Biochemist: The target is shikimate kinase from Cytophagales: MEFSRLIYLIGLPGSGKSSVGKVLSSKLDCDFIDLDEWIEKNEKTSIKEIFAVKGENYFRDLETHALEILSDKFVTGTVISTGGGTPCYNDNIRLLKSTGLLVYLKTDIDVLVKRIESNLTEKDNRPLFNAVDIESKYKALLRDRSSYYENAHLIVDTGRLTEIEIADLILSEIRQ

The starting minibinder is: MFKEAVEAVYAGDMEAFRRHLAELQEIARRGGIRDEFDRLSLEILAVAATQDNPEAYLDRVLFS

Predicted complex (target, then binder):
């Protein structure tokens, strides 16, 4: 049993956490969990609905609770992609670093903007995003969150790398 | 419709925001907003109107 560790992927929305995470978990022959999807399935509603009905603090408590469950219950190897804000609230950064390998996928803002703009055809995000200066919001988000992301054990500049190349870099670090 | 309301929030024009929100709420009351994602978007804007900082609330919802 070579692999019995949790790996957490953090980074801004659109940084490739889930797609890299799926490739990485496949290469490690372990489970993959998208934290946001896990929360939505457990709550039987969307995160946006949770914010609107229950508020942000309630959602952030759900994030922390989910991390506690997943880190305690599944000690066998699992790759977990997190939400963009996950490491930034409730001192979650300490829980993440103490229970697994924390990997920051550092993706340039112009790449993130292009990804979001390509995905605006998805119905559930389109009405409110049409008026948003996405680049300005990403710059503000990075300014507010970068100190948390930079606290990761491993920082991967995604640059022009494919998801496979990023996963291979992470693997090489694990096997040292 | 949604666009104008969001633009008003980010411009800090609360009078315009409340006007556009009231227009959306009237359309919804008459059954003109049936799509679930559009109804959620309206709910988000309505909650934003109750916040001390509507722009910050919208940012956190959209980029959670």
């Amino acid at each position: 049993m070579e692999f019995s560790r949790l790996i957490y992927l953090i980074g801004l929305p659109g940084s490739g956490k889930s797609s890299v995470g799926k490739v990485l978990s496949s290469k490690l022959d372990c489970d993959f969990i998208d934290l946001d999807e896990w929360i939505e399935k457990n709550e039987k509603t969307s995160i946006k609905e949770i914010f609107a009905v229950k508020g942000e603090n309630y959602f952030r408590d759900l994030e922390t609770h989910a991390l506690e469950i997943l880190s305690d219950k599944f000690v066998t190897g699992t790759v977990i992609s997190t939400g963009g804000g996950t490491p930034c609230y409730n001192d979650n950064i300490r829980l993440l670093k103490s229970t697994g390998l924390l990997v920051y996928l550092k993706t340039d803002i112009d790449v993130l903007v292009k990804r979001i703009e390509s995905n605006l055809t998805e119905k559930d995000n389109r009405p409110l995003f049409n008026a948003v200066d996405i680049e300005s919001k990403y710059k503000a988000l990075l300014r507010d969150r970068s100190s948390y992301y930079e606290n990761a054990h491993l920082i991967v500049d995604t640059g022009r790398l494919t998801e496979i190349e990023i996963a291979d870099l992470i693997l090489s670090e694990i096997r040292q | 419709m949604f666009k104008e309301a969001v633009e008003a929030v980010y411009a800090g024009d609360m009078e315009a925001f409340r006007r556009h929100l009231a227009e959306l709420q009237e359309i919804a009351r008459r059954g003109g907003i049936r799509d679930e994602f559009d109804r959620l978007s309206l709910e988000i804007l309505a909650v934003a109107a109750t916040q001390d900082n509507p722009e910050a609330y919208l940012d956190r919802v959209l980029f959670s």

Structural biologist: All structures and binding outcomes here are computed from models of the complex, not measured.

Biochemist: Is changing the binder's Leu40 to Arg neutral for binding?

Structural biologist: No, it is predicted to be highly beneficial, and becomes the running best. This helix 3 position moves from the target's Lys48 and Glu49 to Pro127 as the whole binder shifts. Binder Gln51 gains a hydrogen bond to the target's Phe51 backbone, and binder Asn53 one to the target's Glu56. The benefit may come from the new pose as much as from arginine itself.

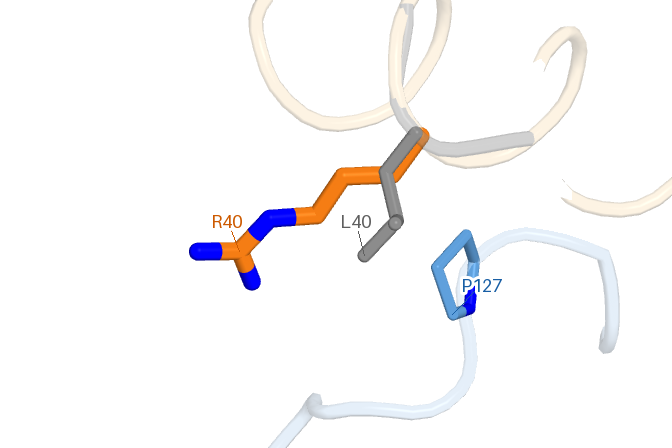
Leu40 to Arg near target Pro127, with the old binder laid onto the new pose, the old side chain gray, the new one orange and target residues blue. The close-ups each come from a single predicted structure, whose polar contacts are dashed; a bond that most other predictions lack is treated as absent in the text.

Biochemist: True or false: Ser41 to Thr would boost the binder's affinity.

Structural biologist: True, predicted affinity goes up, and we keep the change. Serine, in helix 3, hydrogen-bonds to the target's Pro127 backbone and touches Leu128. Threonine gives up that bond but rests against both residues, so its extra methyl group probably suits this nonpolar patch.

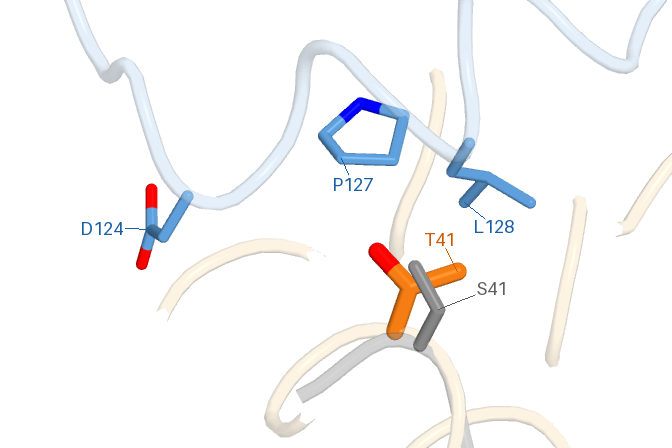
Ser41 to Thr beside target Asp124, Pro127 and Leu128.

Biochemist: Evaluate the effect of Ile44 to Met on affinity.

Structural biologist: The prediction shows no discernible effect, so isoleucine stays. It has no consistent target contact from its place in helix 3, and the longer methionine only grazes the target's Lys48.

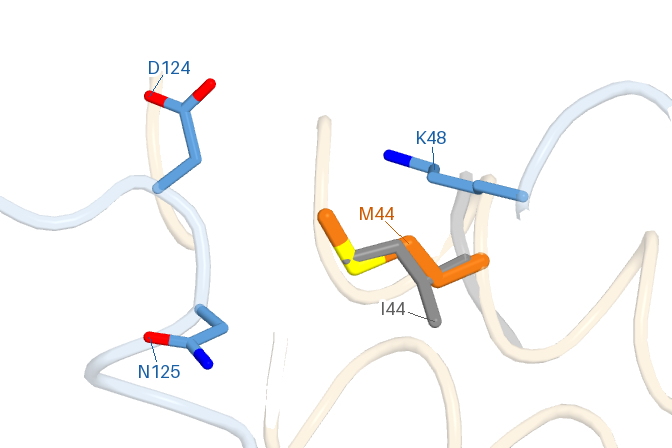
Ile44 to Met with target Lys48, Asp124 and Asn125.

Biochemist: Is Phe63 to Tyr expected to enhance or reduce affinity?

Structural biologist: It is expected to reduce it, so we keep phenylalanine. Either ring, at the end of helix 4, sits among the target's Pro13, Ile116, Lys137, Tyr138 and Leu141. The added hydroxyl may be costly to bury in such a largely nonpolar pocket. Binder Asp59 also stops packing against the target's Lys137.

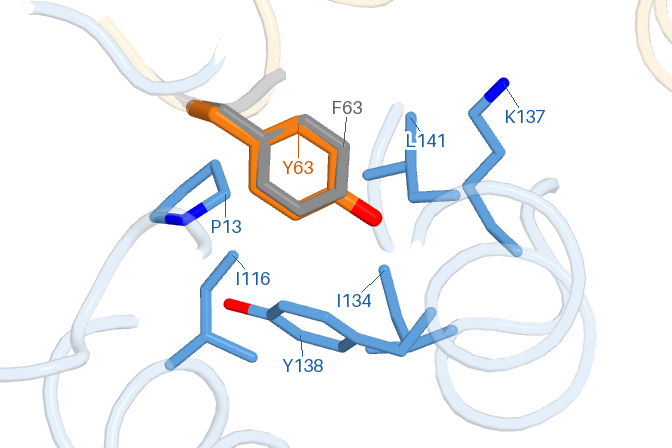
Phe63 to Tyr among target Pro13, Ile116, Ile134, Lys137, Tyr138 and Leu141.

Biochemist: How does the Tyr10 to Arg variant fare against the running best?

Structural biologist: It fares far worse in the prediction and is dropped. Tyrosine, in helix 1, lies against the target's Val132 and Lys137. With arginine the binder cannot be placed reliably, so I can only infer that losing the ring, or bringing positive charge near that lysine, is to blame.

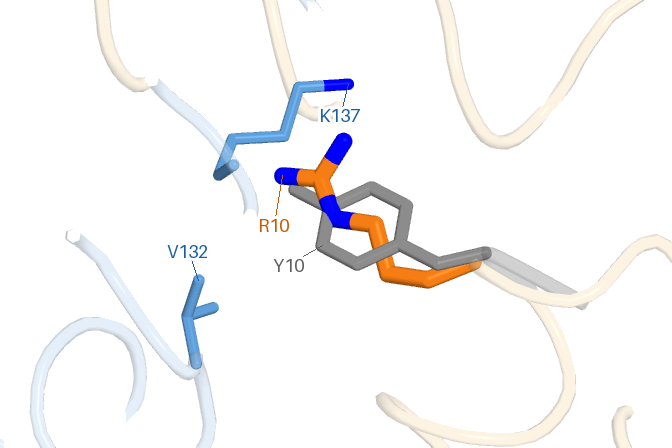
Tyr10 to Arg near target Val132 and Lys137, with the variant laid onto the earlier design's pose.

Biochemist: Does Thr41 to Glu improve complementarity with the target?

Structural biologist: No, modelled binding worsens, and threonine stays. Glutamate still touches the target's Pro127 and Leu128, and adds a hydrogen bond to the Leu128 backbone. But binder Phe2 loses the target's Pro127, and binder Tyr57 loses its Ala52. A charged group seems ill suited to this patch, despite the extra bond.

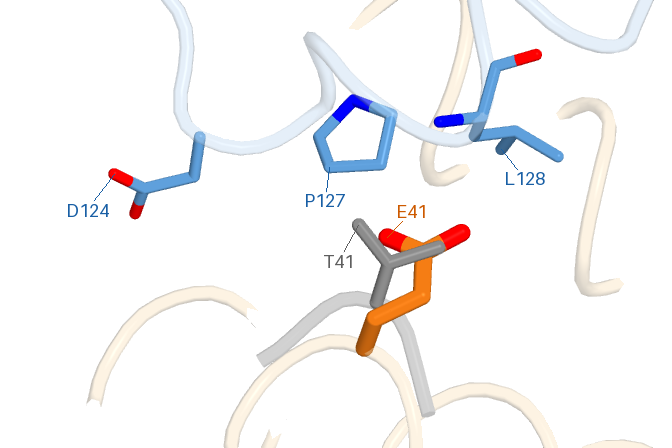
Thr41 to Glu beside target Asp124, Pro127 and Leu128.

Biochemist: Is Phe37 to Gln, together with Tyr57 to Phe, neutral?

Structural biologist: Yes, the pair is predicted to be neutral, and neither is kept. In helix 3, Phe37 covers the target's Lys123, Asp124 and Pro127, while glutamine reaches only Pro127. In helix 4, Phe57 keeps tyrosine's contacts with the target's Phe51 and Ala52 and adds Lys48. Both changes may be harmless, or they may cancel.

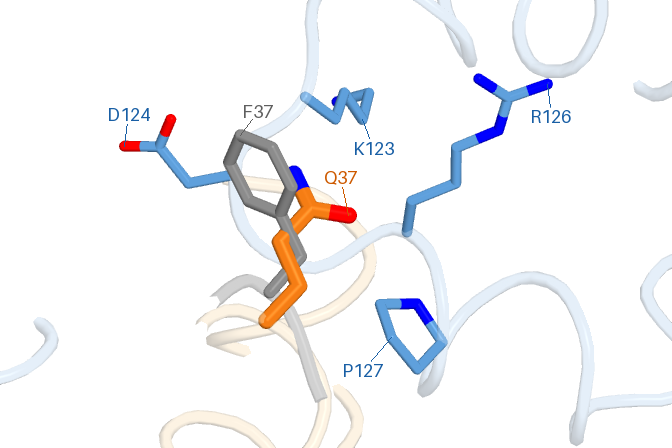
Phe37 to Gln with target Lys123, Asp124, Arg126 and Pro127.

Biochemist: True or false: Phe37 to Leu plus Leu62 to Tyr would raise affinity.

Structural biologist: False; predicted affinity falls sharply, and both are discarded. Leu62, in helix 4, normally nestles against the target's Leu128, Phe129, Val132 and Ile134. Tyrosine may be too bulky there, but the model finds no trustworthy arrangement, and I cannot separate that change from the loss of the ring at binder position 37.

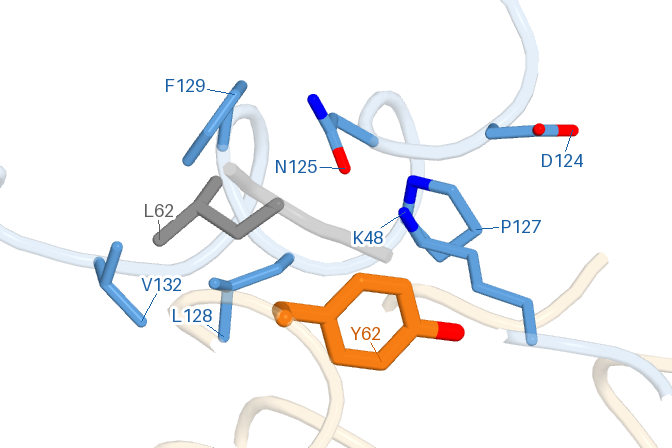
Leu62 to Tyr with target Lys48, Asp124, Asn125, Pro127, Leu128, Phe129 and Val132.

Biochemist: What effect does Tyr10 to Phe have on affinity?

Structural biologist: None that the prediction can discern, so tyrosine remains. Phenylalanine meets the same target residues, Val132 and Lys137. Taken with the arginine result, this suggests the ring matters and the hydroxyl is dispensable.

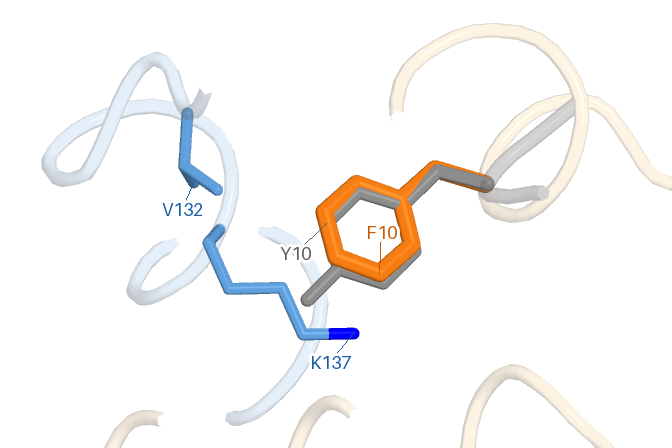
Tyr10 to Phe beside target Val132 and Lys137.

Biochemist: Should Phe37 to Asn with Arg60 to Gln enhance or reduce affinity?

Structural biologist: They are expected to enhance it, and this design becomes the running best. Asn37 retains only the contact with the target's Pro127. In helix 4, Gln60 still lies against the target's Ile47 and Phe51 but lacks arginine's salt bridge to Asp36. These lost contacts don't explain a gain, and neither change can take the credit alone.

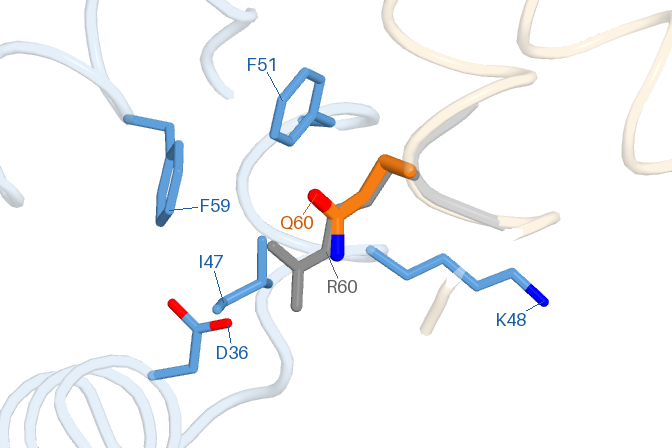
Arg60 to Gln with target Asp36, Ile47, Lys48, Phe51 and Phe59.

Biochemist: How does a design with Thr41 to Phe and Gln51 to Phe compare?

Structural biologist: It is predicted to fare far worse, so neither is adopted. Phe41 still touches the target's Pro127 and Leu128, though its bulk may disturb the fit. Binder loop position 51 trades its hydrogen bond to the target's Phe51 backbone for contact with Ala52. Either change could be responsible.

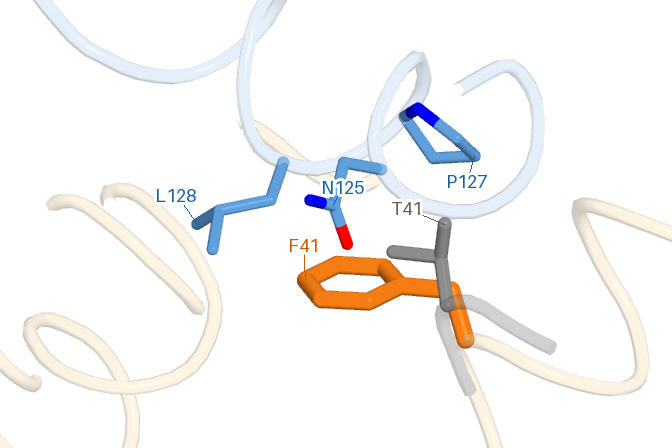
Thr41 to Phe beside target Asn125, Pro127 and Leu128.

Biochemist: Does Ala56 to Glu make for a better fit?

Structural biologist: No, computed binding worsens, and alanine stays. It sits in helix 4 against the target's own Glu56. Glutamate reaches the target's Phe51 and forms a salt bridge with its Arg60, but brings negative charge close to the target's Glu56, which loses its hydrogen bond from binder Asn53. Repulsion probably outweighs the new bridge.

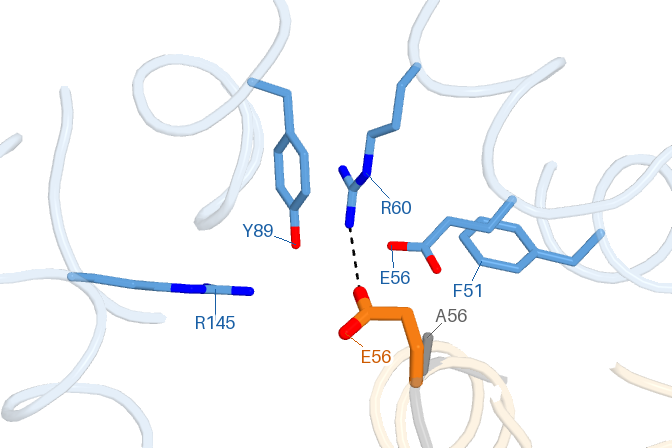
Ala56 to Glu with target Phe51, Glu56, Arg60, Tyr89 and Arg145.

Biochemist: Is Tyr57 to Ile a neutral change?

Structural biologist: No, it is predicted to be detrimental, so we keep tyrosine. Its ring now spans the target's Lys48, Phe51 and Ala52, whereas isoleucine misses Lys48. A broad aromatic face seems to cover this surface better than a short, branched side chain.

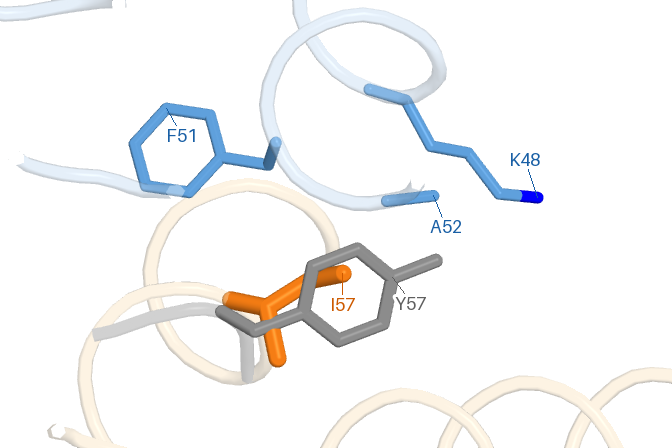
Tyr57 to Ile beside target Lys48, Phe51 and Ala52.

Biochemist: True or false: Ile44 to Glu with Glu55 to Met would strengthen binding.

Structural biologist: False; predicted affinity stays level, and the running best stands. Ile44 only brushes the target, while Glu44 forms a salt bridge with its Lys48. In helix 4, Met55 gives up glutamate's bridge to the target's Lys137. The bridges may offset each other, or neither may matter much.

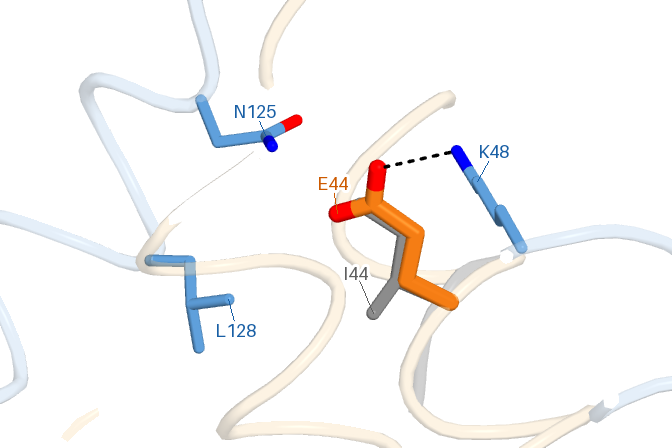
Ile44 to Glu with target Lys48, Asn125 and Leu128.

Biochemist: Evaluate Asn37 to Lys combined with Phe63 to Val.

Structural biologist: Predicted affinity decreases, and both are dropped. Lysine touches the target's Pro127 just as asparagine does. Valine keeps the target's Pro13, Ile116 and Tyr138 but falls short of Lys137 and Leu141. An underfilled pocket is a plausible cause, though this pair cannot isolate it.

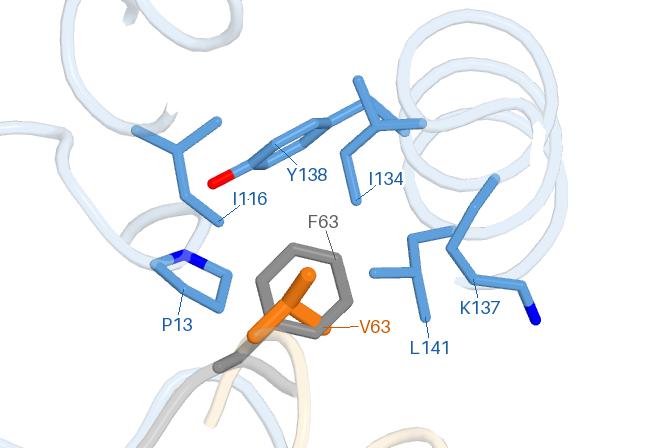
Phe63 to Val among target Pro13, Ile116, Ile134, Lys137, Tyr138 and Leu141.

Biochemist: Is Gln60 to Lys expected to enhance or reduce affinity?

Structural biologist: It is expected to reduce it, so glutamine stays. Both lie against the target's Ile47 and Phe51, but lysine puts a positive charge near the target's Arg60. That suggests a neutral side chain suits this spot, which also fits the earlier gain when the binder's arginine was one of the residues replaced.

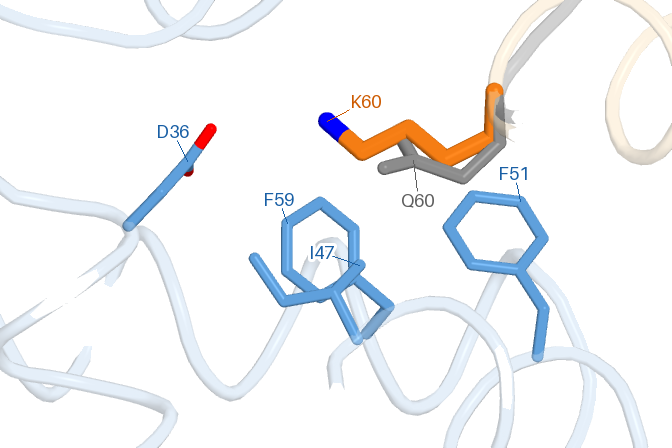
Gln60 to Lys with target Asp36, Ile47, Phe51 and Phe59.

Biochemist: How does Asn53 to Ala fare against the running best?

Structural biologist: About equally in the prediction, and it isn't adopted. This binder loop residue loses its hydrogen bond to the target's Glu56, and binder Glu55 loses its salt bridge to the target's Lys137. Neither interaction appears essential.

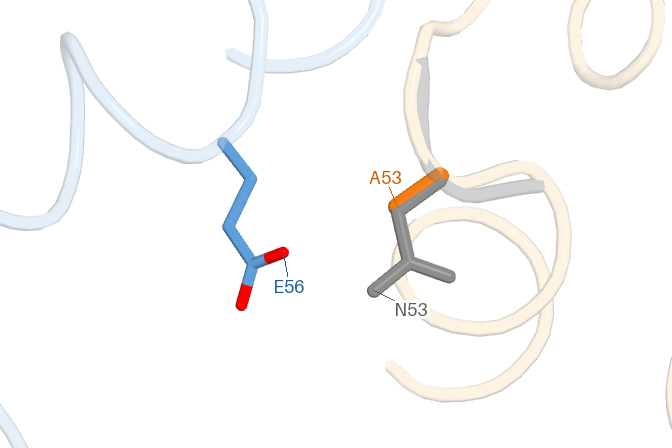
Asn53 to Ala beside target Glu56.

Biochemist: Which design is best overall?

Structural biologist: The one carrying Phe37 to Asn, Leu40 to Arg, Ser41 to Thr and Arg60 to Gln. It is predicted to bind far better than the start, with a confidently modelled interface. Its sequence is: MFKEAVEAVYAGDMEAFRRHLAELQEIARRGGIRDENDRRTLEILAVAATQDNPEAYLDQVLFS

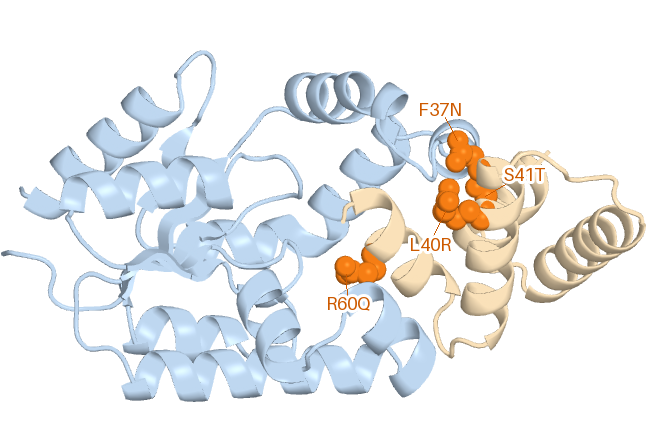
The whole final complex, with the target pale blue, the binder pale orange and side chains that differ from the start as orange spheres.

Biochemist: What does this target want from a binder?

Structural biologist: The predictions favor well-fitted nonpolar contacts. Binder Phe63 fills the pocket around the target's Ile116, Tyr138 and Leu141, with binder Leu62 alongside on Phe129, Val132 and Ile134. Aromatic rings suit binder position 10, against the target's Val132 and Lys137, and position 57, against its Lys48, Phe51 and Ala52.

In helix 3, they favor a small threonine at 41 on the target's Pro127 and Leu128, and arginine at 40, which in the final model hydrogen-bonds to the target's Asp124 backbone. Neutral Gln60 and small Ala56 suit the binder's helix 4, while its positions 44 and 53 appear forgiving.

They argue against a hydroxyl on the ring at 63, glutamate at 41, and like charges near the target's Glu56, Arg60 or, less certainly, Lys137. Bulky rings at 41 and 62 are suspect, though each appears only alongside another change. An added hydrogen bond or salt bridge does not by itself ensure better predicted binding.